# Mutating a minibinder against Bifidobacterium TnpV

An arginine stood at the center of this site on TnpV, a protein from Bifidobacterium. It hydrogen-bonded to the backbone of the starting 63-residue minibinder while also lying against the binder's aromatic side chains.

Target sequence: MIGIHDFRSLEEYRQWLRMYRLFRDYPIDVIRSKGRERLPRVARHVNGEYYERLVRDWDAVLSDADPDRLRDVALEISQYGADMRQINPFKGIMSEEDRLQVIKDSRDEQRRVLSSAESLV

Starting binder: SEEEIINFMEEVFKKLKEKGLIEAESLESLSKDELNILLDFMSGYDYPDADPEDFLNVYREIK

Predicted structure:
Amino acid sequence: MIGIHDFRSLEEYRQWLRMYRLFRDYPIDVIRSKGRERLPRVARHVNGEYYERLVRDWDAVLSDADPDRLRDVALEISQYGADMRQINPFKGIMSEEDRLQVIKDSRDEQRRVLSSAESLV
Amino acid sequence: SEEEIINFMEEVFKKLKEKGLIEAESLESLSKDELNILLDFMSGYDYPDADPEDFLNVYREIK
């Protein structure tokens, strides 16, 4: 089961959760189209060979006809996956309401974990 | 512009506070977690003349 403990921070968990819900609830063609539109802007703002390689990786999966490839890369549980999500090109797709729900649910999960840990003390 | 970013940041702050997701009384009193929530929510909008670094820089000026 994927949860908050699989991530180094609440922020990384929230970013993953938002990405998961994006691919669950929005059409893959919309996601792909927005990503292709915005990736040049992302490319102008990254620095260093590592992040330039990540931009090329986004370009490759956004150009791939297999929608499962794009989803799998976007949701990868790893430092690479977290780095890819940090520079993801999918702004402007998810509704305000859906983004608020991700924030609420991630905070609720953190509070549950912290509350459980405090009661064991 | 910087003024437009400040106004947007205030609008988002009020919205998050109305939803109970932020408890701080003002932008300059946000906790680190609350600032991360604010910036994360702002980054979800496709704001054509600003990126997340611009939002953070503007926040630093009001703090």
């Amino acid at each position: 089961m994927i949860g908050i403990h699989d991530f180094r921070s609440l922020e990384e968990y929230r970013q993953w959760l938002r990405m998961y819900r994006l691919f669950r609830d929005y059409p893959i063609d919309v996601i792909r189209s927005k990503g292709r539109e915005r990736l040049p802007r992302v490319a102008r703002h990254v620095n260093g060979e590592y992040y330039e390689r990540l931009v090329r990786d986004w370009d490759a999966v956004l150009s791939d006809a297999d929608p499962d490839r794009l989803r799998d890369v976007a949701l990868e549980i790893s430092q690479y996956g977290a780095d890819m999500r940090q520079i993801n090109p999918f702004k402007g797709i998810m509704s305000e309401e859906d983004r608020l729900q991700v924030i609420k649910d991630s905070r609720d999960e953190q509070r549950r974990v912290l509350s459980s840990a405090e009661s064991l003390v | 512009s910087e003024e437009e970013i400040i106004n947007f940041m205030e609008e988002v702050f009020k919205k998050l506070k109305e939803k109970g997701l932020i408890e701080a009384e003002s932008l300059e009193s946000l906790s680190k977690d609350e600032l991360n929530i604010l910036l994360d929510f702002m980054s979800g909008y496709d704001y054509p003349d600003a990126d997340p670094e611009d939002f953070l820089n503007v926040y630093r000026e009001i703090k």

All structures and binding effects here were predicted by a model, so experiments might tell a different story.

That arginine, R99, joined target E96, L100 and I103 around F41 on the binder's second helix. Nearby, binder D40 formed salt bridges with target R14 and R18. In the following loop, binder Y45 hydrogen-bonded to target E96, and binder D46 paired with target K34 and R38. Each candidate was made from the best design so far and compared with it.

## E23->D + D46->N

The loop mutations E23->D + D46->N left predicted affinity about level. Binder position 23, formerly just grazing target R111, gained a salt bridge to R107. N46 traded the bridges to target K34 and R38 for a hydrogen bond to R38, and binder G44 lost its backbone bond to target G92. Gains and losses may have cancelled, and neither mutation was kept.

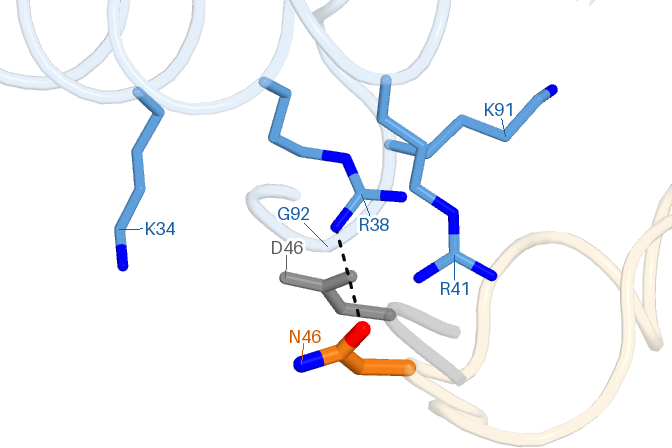
D46->N near target K34, R38, R41, K91 and G92, with the old side chain gray, the new one orange and target residues blue. Only one of the repeated predictions is pictured each time, with dashes for its possible hydrogen bonds; the text follows the consensus of the predictions, so the two can differ.

## K15->N + G44->W

K15->N + G44->W came out behind in the prediction. Binder K15 had paired with target E96, and G44 had bonded to target G92 through the backbone. The candidate could not be placed reliably, so a lost charge or tryptophan crowding remained only guesses.

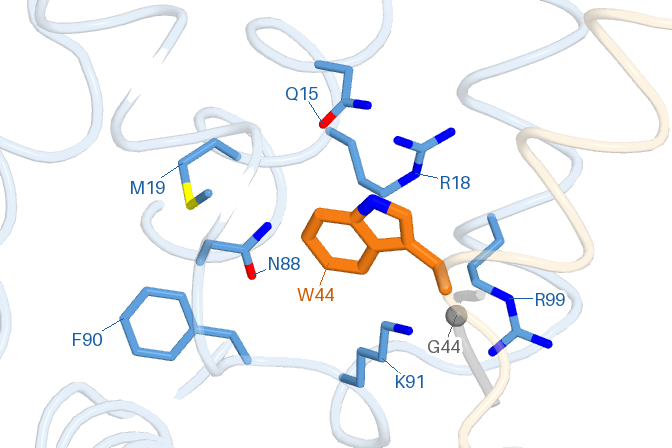
G44->W near target R18, N88, F90, K91 and R99.

## Y47->F + P48->S

Y47->F + P48->S was predicted to be harmless, but was not adopted. Both loop positions hydrogen-bonded to target R41 through their backbones before and after, which probably made the side chains less important.

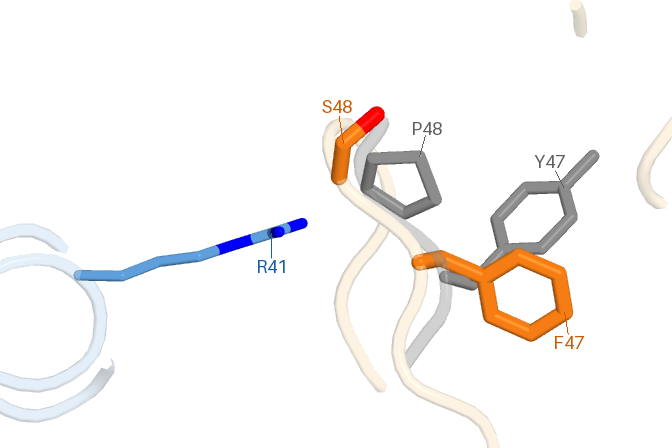
Y47->F + P48->S beside target R41.

## S43->D + D46->N

Predicted binding hardly moved with S43->D + D46->N. Binder D43 turned a faint contact with target K91 into a salt bridge, while N46 gave up its ion pairs for a hydrogen bond to target R38 and packing against K91 and G92. Backbone bonds from binder G44 and Y47 also went. The new bridge may have offset these losses, and the starting design stayed.

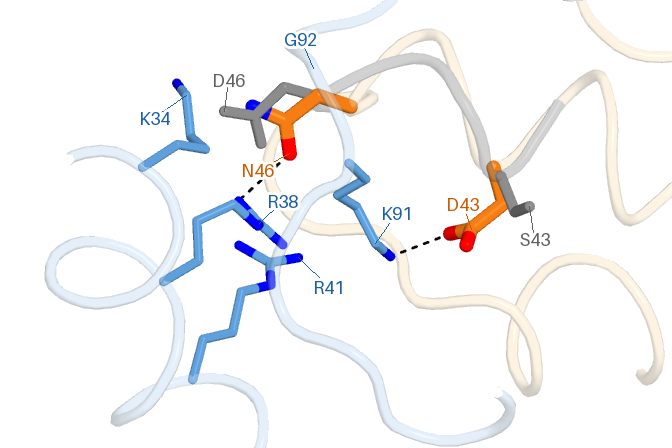
S43->D + D46->N among target K34, R38, R41, K91 and G92.

## D40->Q + Y45->R

D40->Q + Y45->R roughly tied in the prediction and was set aside. Binder Q40 lost the bridges to target R14 and R18, R45 lost the bond to target E96, and the loop's backbone released target R41. However, binder D33, N36 and I37 all picked up target R14, possibly compensating.

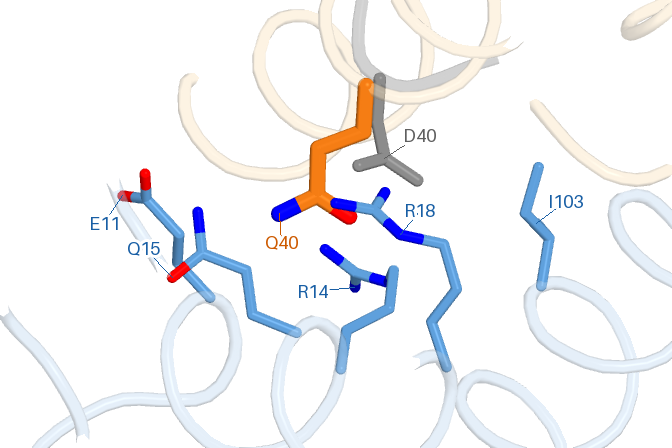
D40->Q facing target E11, R14, Q15, R18 and I103.

## F41->Y

F41->Y was predicted to impair binding. The tyrosine still lay against target L100 and I103 and added a hydrogen bond to E96, but it stopped packing against R99, and binder Y45 lost its own bond to E96. The added hydroxyl seemed to compete with a neighbor for the same partner.

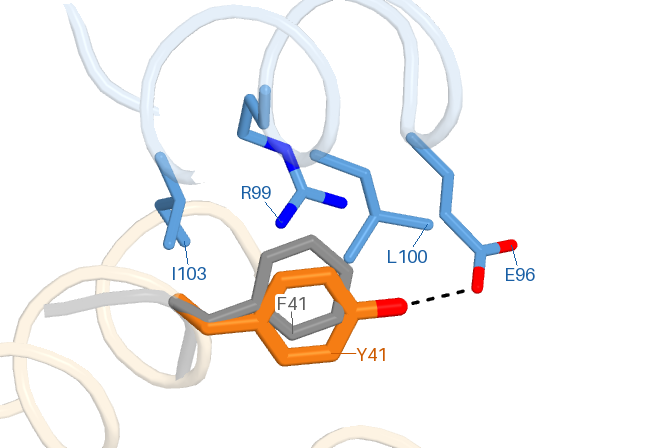
F41->Y with target E96, R99, L100 and I103.

## F41->L

F41->L gave a predicted gain. Leucine retained the packing against target R99, L100 and I103 and the backbone bond to R99, but no longer rested on E96. A smaller aliphatic group may have fitted this patch better than a ring, even though binder Y47 and P48 lost their backbone bonds to target R41. This became the best design so far.

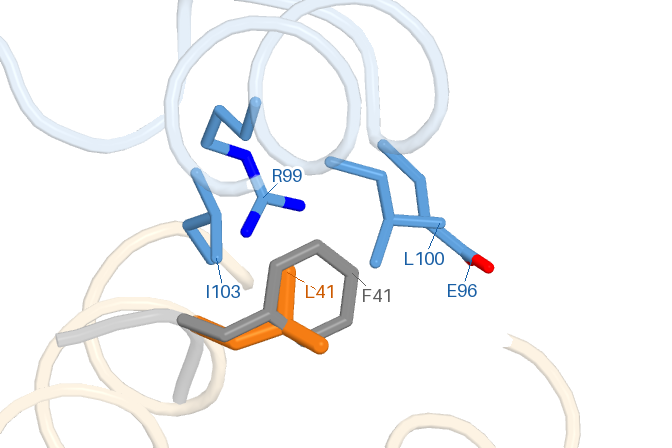
F41->L with target E96, R99, L100 and I103.

## L39->I + P48->S

With L39->I + P48->S, predicted affinity increased, and both mutations were carried forward. Binder position 39, on helix 2, had no consistent target contact either way, and S48 only brushed target K91. Binder N36 gained a backbone bond to target R14, perhaps reflecting a shift in the helix, but the contacts did not single out either mutation.

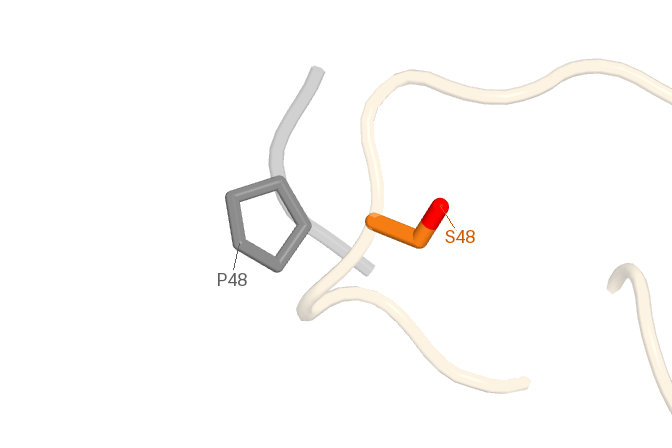
P48->S, with no target residue near enough to draw.

## E23->F + D33->L

E23->F + D33->L brought a predicted loss. Binder E23 had by now formed a salt bridge with target R111, whereas F23 found no lasting partner. L33, like the aspartate before it, only skimmed target L10 and Q110. The pair apparently surrendered charge without gaining useful hydrophobic packing.

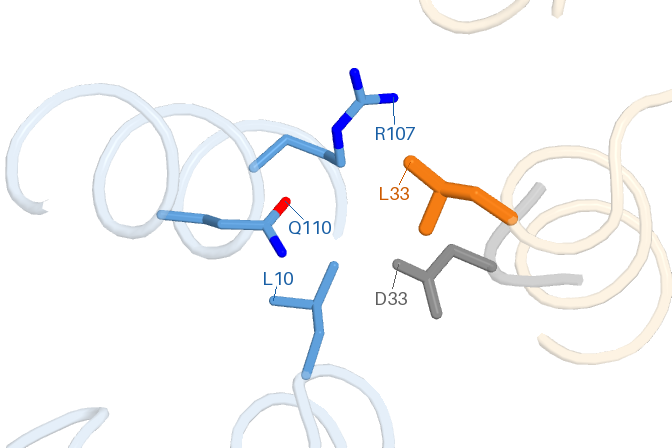
D33->L near target L10, R107 and Q110.

## D46->R

Predicted affinity decreased sharply with D46->R. The binder's aspartate had bridged to target K34 and R38 and rested on G92, while arginine held no stable contact. Repulsion from that basic patch was a likely cause.

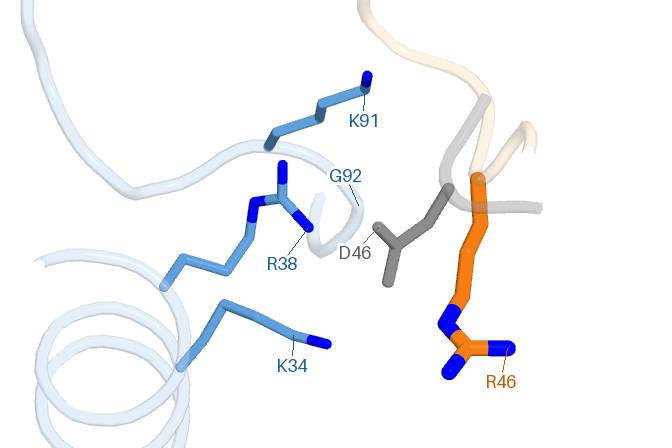
D46->R near target K34, R38, K91 and G92.

## D46->N

On its own, D46->N was predicted to be harmful. Asparagine, similar in size but neutral, lost the bridges to target K34 and R38 and merely grazed K91 and G92. This suggested that the charge mattered. The earlier ties might have reflected help from the accompanying mutations, although the parent design also differed.

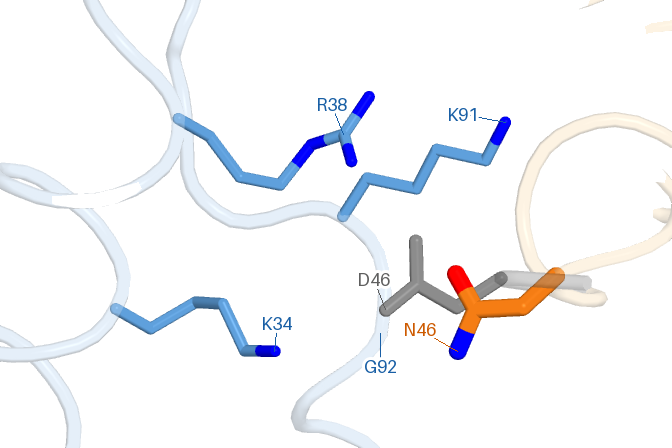
D46->N near target K34, R38, K91 and G92.

## L16->F + Y45->R

L16->F + Y45->R fell far behind in the prediction, with no trustworthy bound structure. Binder L16 had lightly touched target L100, while Y45 had packed against and hydrogen-bonded to target E96. Since Y45->R had been tolerated in another pairing, it could not take the blame with any certainty.

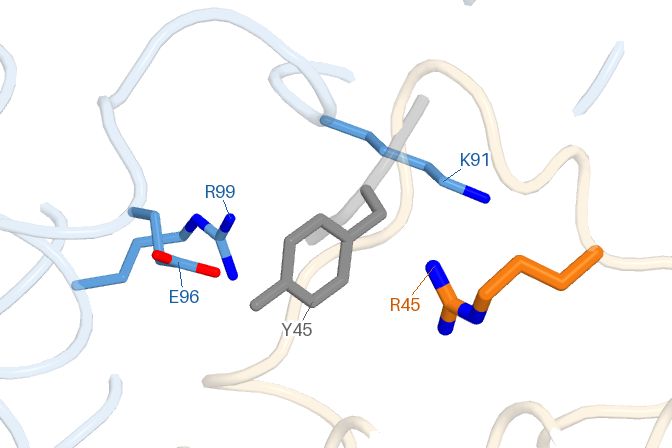
Y45->R laid onto the earlier design's pose, near target K91, E96 and R99.

## S43->E + D46->Q

For S43->E + D46->Q, the prediction was a loss. Binder E43 gained a salt bridge to target K91, but Q46 replaced the bridges to target K34 and R38 with a hydrogen bond to R38. Binder N36 and D40 also each lost a contact with target R14. The new bridge apparently could not cover those costs.

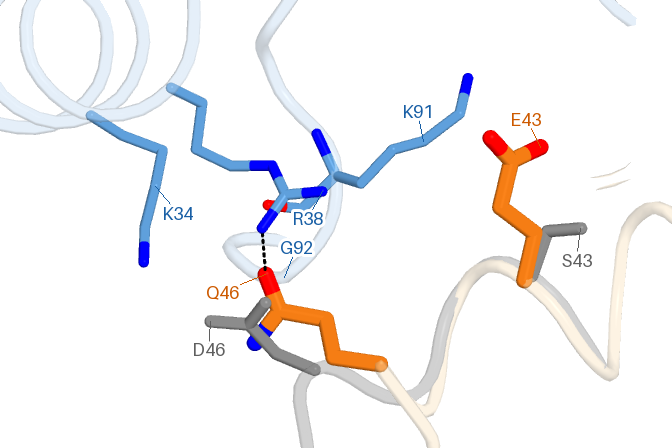
S43->E + D46->Q among target K34, R38, K91 and G92.

## E4->D

E4->D made no real difference to predicted binding and was not kept. Neither acid at this position on binder helix 1 engaged the target consistently.

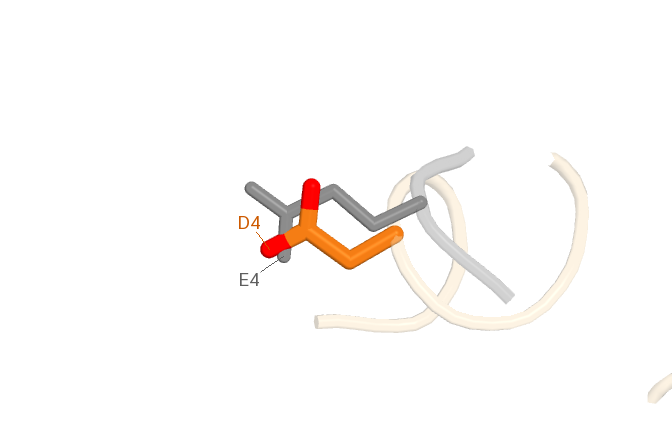
E4->D, with no target residue within drawing range.

## I37->Y + D49->I

I37->Y + D49->I produced a large predicted loss. Binder I37 had nestled against target I103 and R107, whereas D49 had scarcely reached target R41. Tyrosine may have been too bulky at 37, but the candidate's placement was too uncertain to separate the two effects.

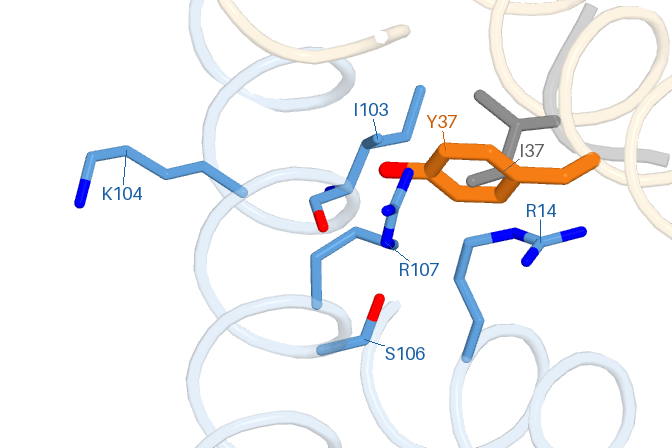
I37->Y laid onto the earlier design's pose, near target R14, I103, K104, S106 and R107.

## D46->W + S48->F

D46->W + S48->F was predicted to impair binding severely. Binder W46 still touched target G92 but could not form the salt bridges to K34 and R38. F48 added a backbone bond to target K91, while contacts with target R14 and H45 were lost elsewhere. Aromatic bulk seemed a poor substitute for charge in this loop.

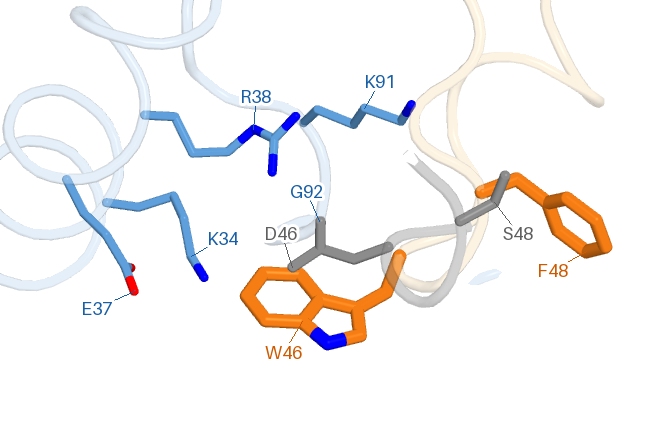
D46->W + S48->F near target K34, E37, R38, K91 and G92.

## L41->S

L41->S decreased predicted affinity. Serine hardly reached target L100 and I103 and lost both the packing and the backbone bond with R99. Binder D46 also let go of target K34. A small polar side chain probably left the hydrophobic patch poorly covered.

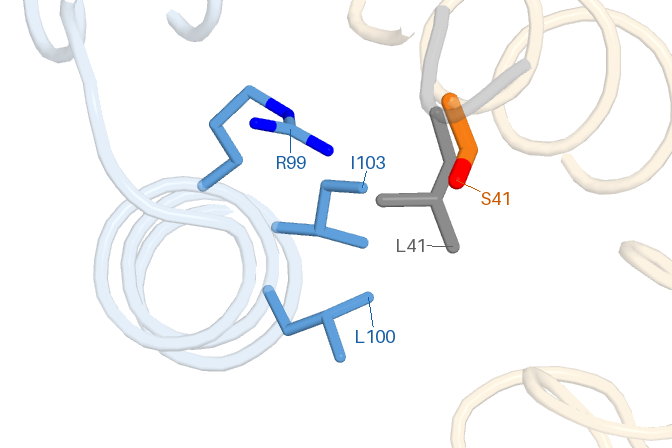
L41->S with target R99, L100 and I103.

## E34->D + P52->G

E34->D + P52->G came out ahead in the prediction and became the best design so far. Binder E34 had lacked a steady partner, but the shorter D34 formed a salt bridge with target R107. Position 52, on helix 3, made no lasting contact before or after, and binder D46 lost its bridge to target K34. The R107 pairing was a plausible explanation, though neither mutation was tested alone.

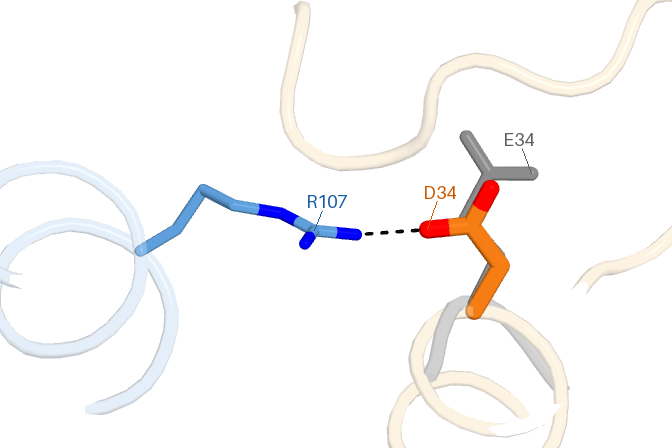
E34->D beside target R107.

## D49->F

D49->F was predicted to be harmful. The loop aspartate had only grazed target R41, and phenylalanine found no stable partner, while binder S43 gained a backbone bond to target K91. These contacts did not explain the loss.

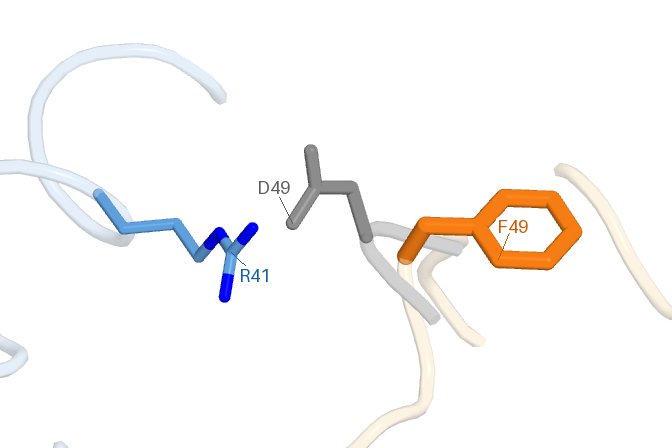
D49->F near target R41.

## The resulting design and what TnpV favored

The overall best design carried E34->D + L39->I + F41->L + P48->S + P52->G. It came out far ahead of the start in the prediction, with a confidently modelled interface.

Final binder: SEEEIINFMEEVFKKLKEKGLIEAESLESLSKDDLNILIDLMSGYDYSDADGEDFLNVYREIK

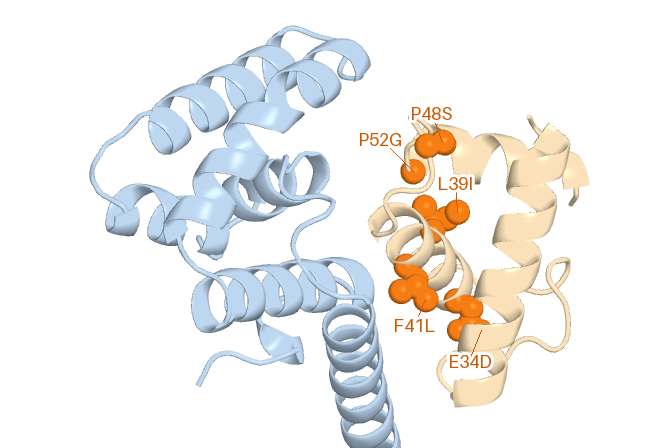
The final complex, with the target pale blue, the binder pale orange and side chains that differ from the start as orange spheres.

The predictions favored a compact hydrophobic center surrounded by acids. At binder position 41, facing target R99, L100 and I103, leucine did better than phenylalanine, while tyrosine and serine each lost ground. Binder L21 and I37 also covered target I103, and K15 and Y45 held target E96, though none of these was tested by a single mutation.

Around that center, binder E23 paired with target R111, D34 with target R107, and D40 with target R14 and R18. The predictions also favored aspartate at binder position 46, near target K34 and R38, even though its bridges were not among the final model's main contacts.

The changes to avoid, by these predictions, were neutralizing or reversing the charge at 46 and putting a polar side chain at 41. Large aromatics also deserved caution: every candidate that placed one at a previously nonaromatic position lost predicted affinity, although most carried a second mutation too.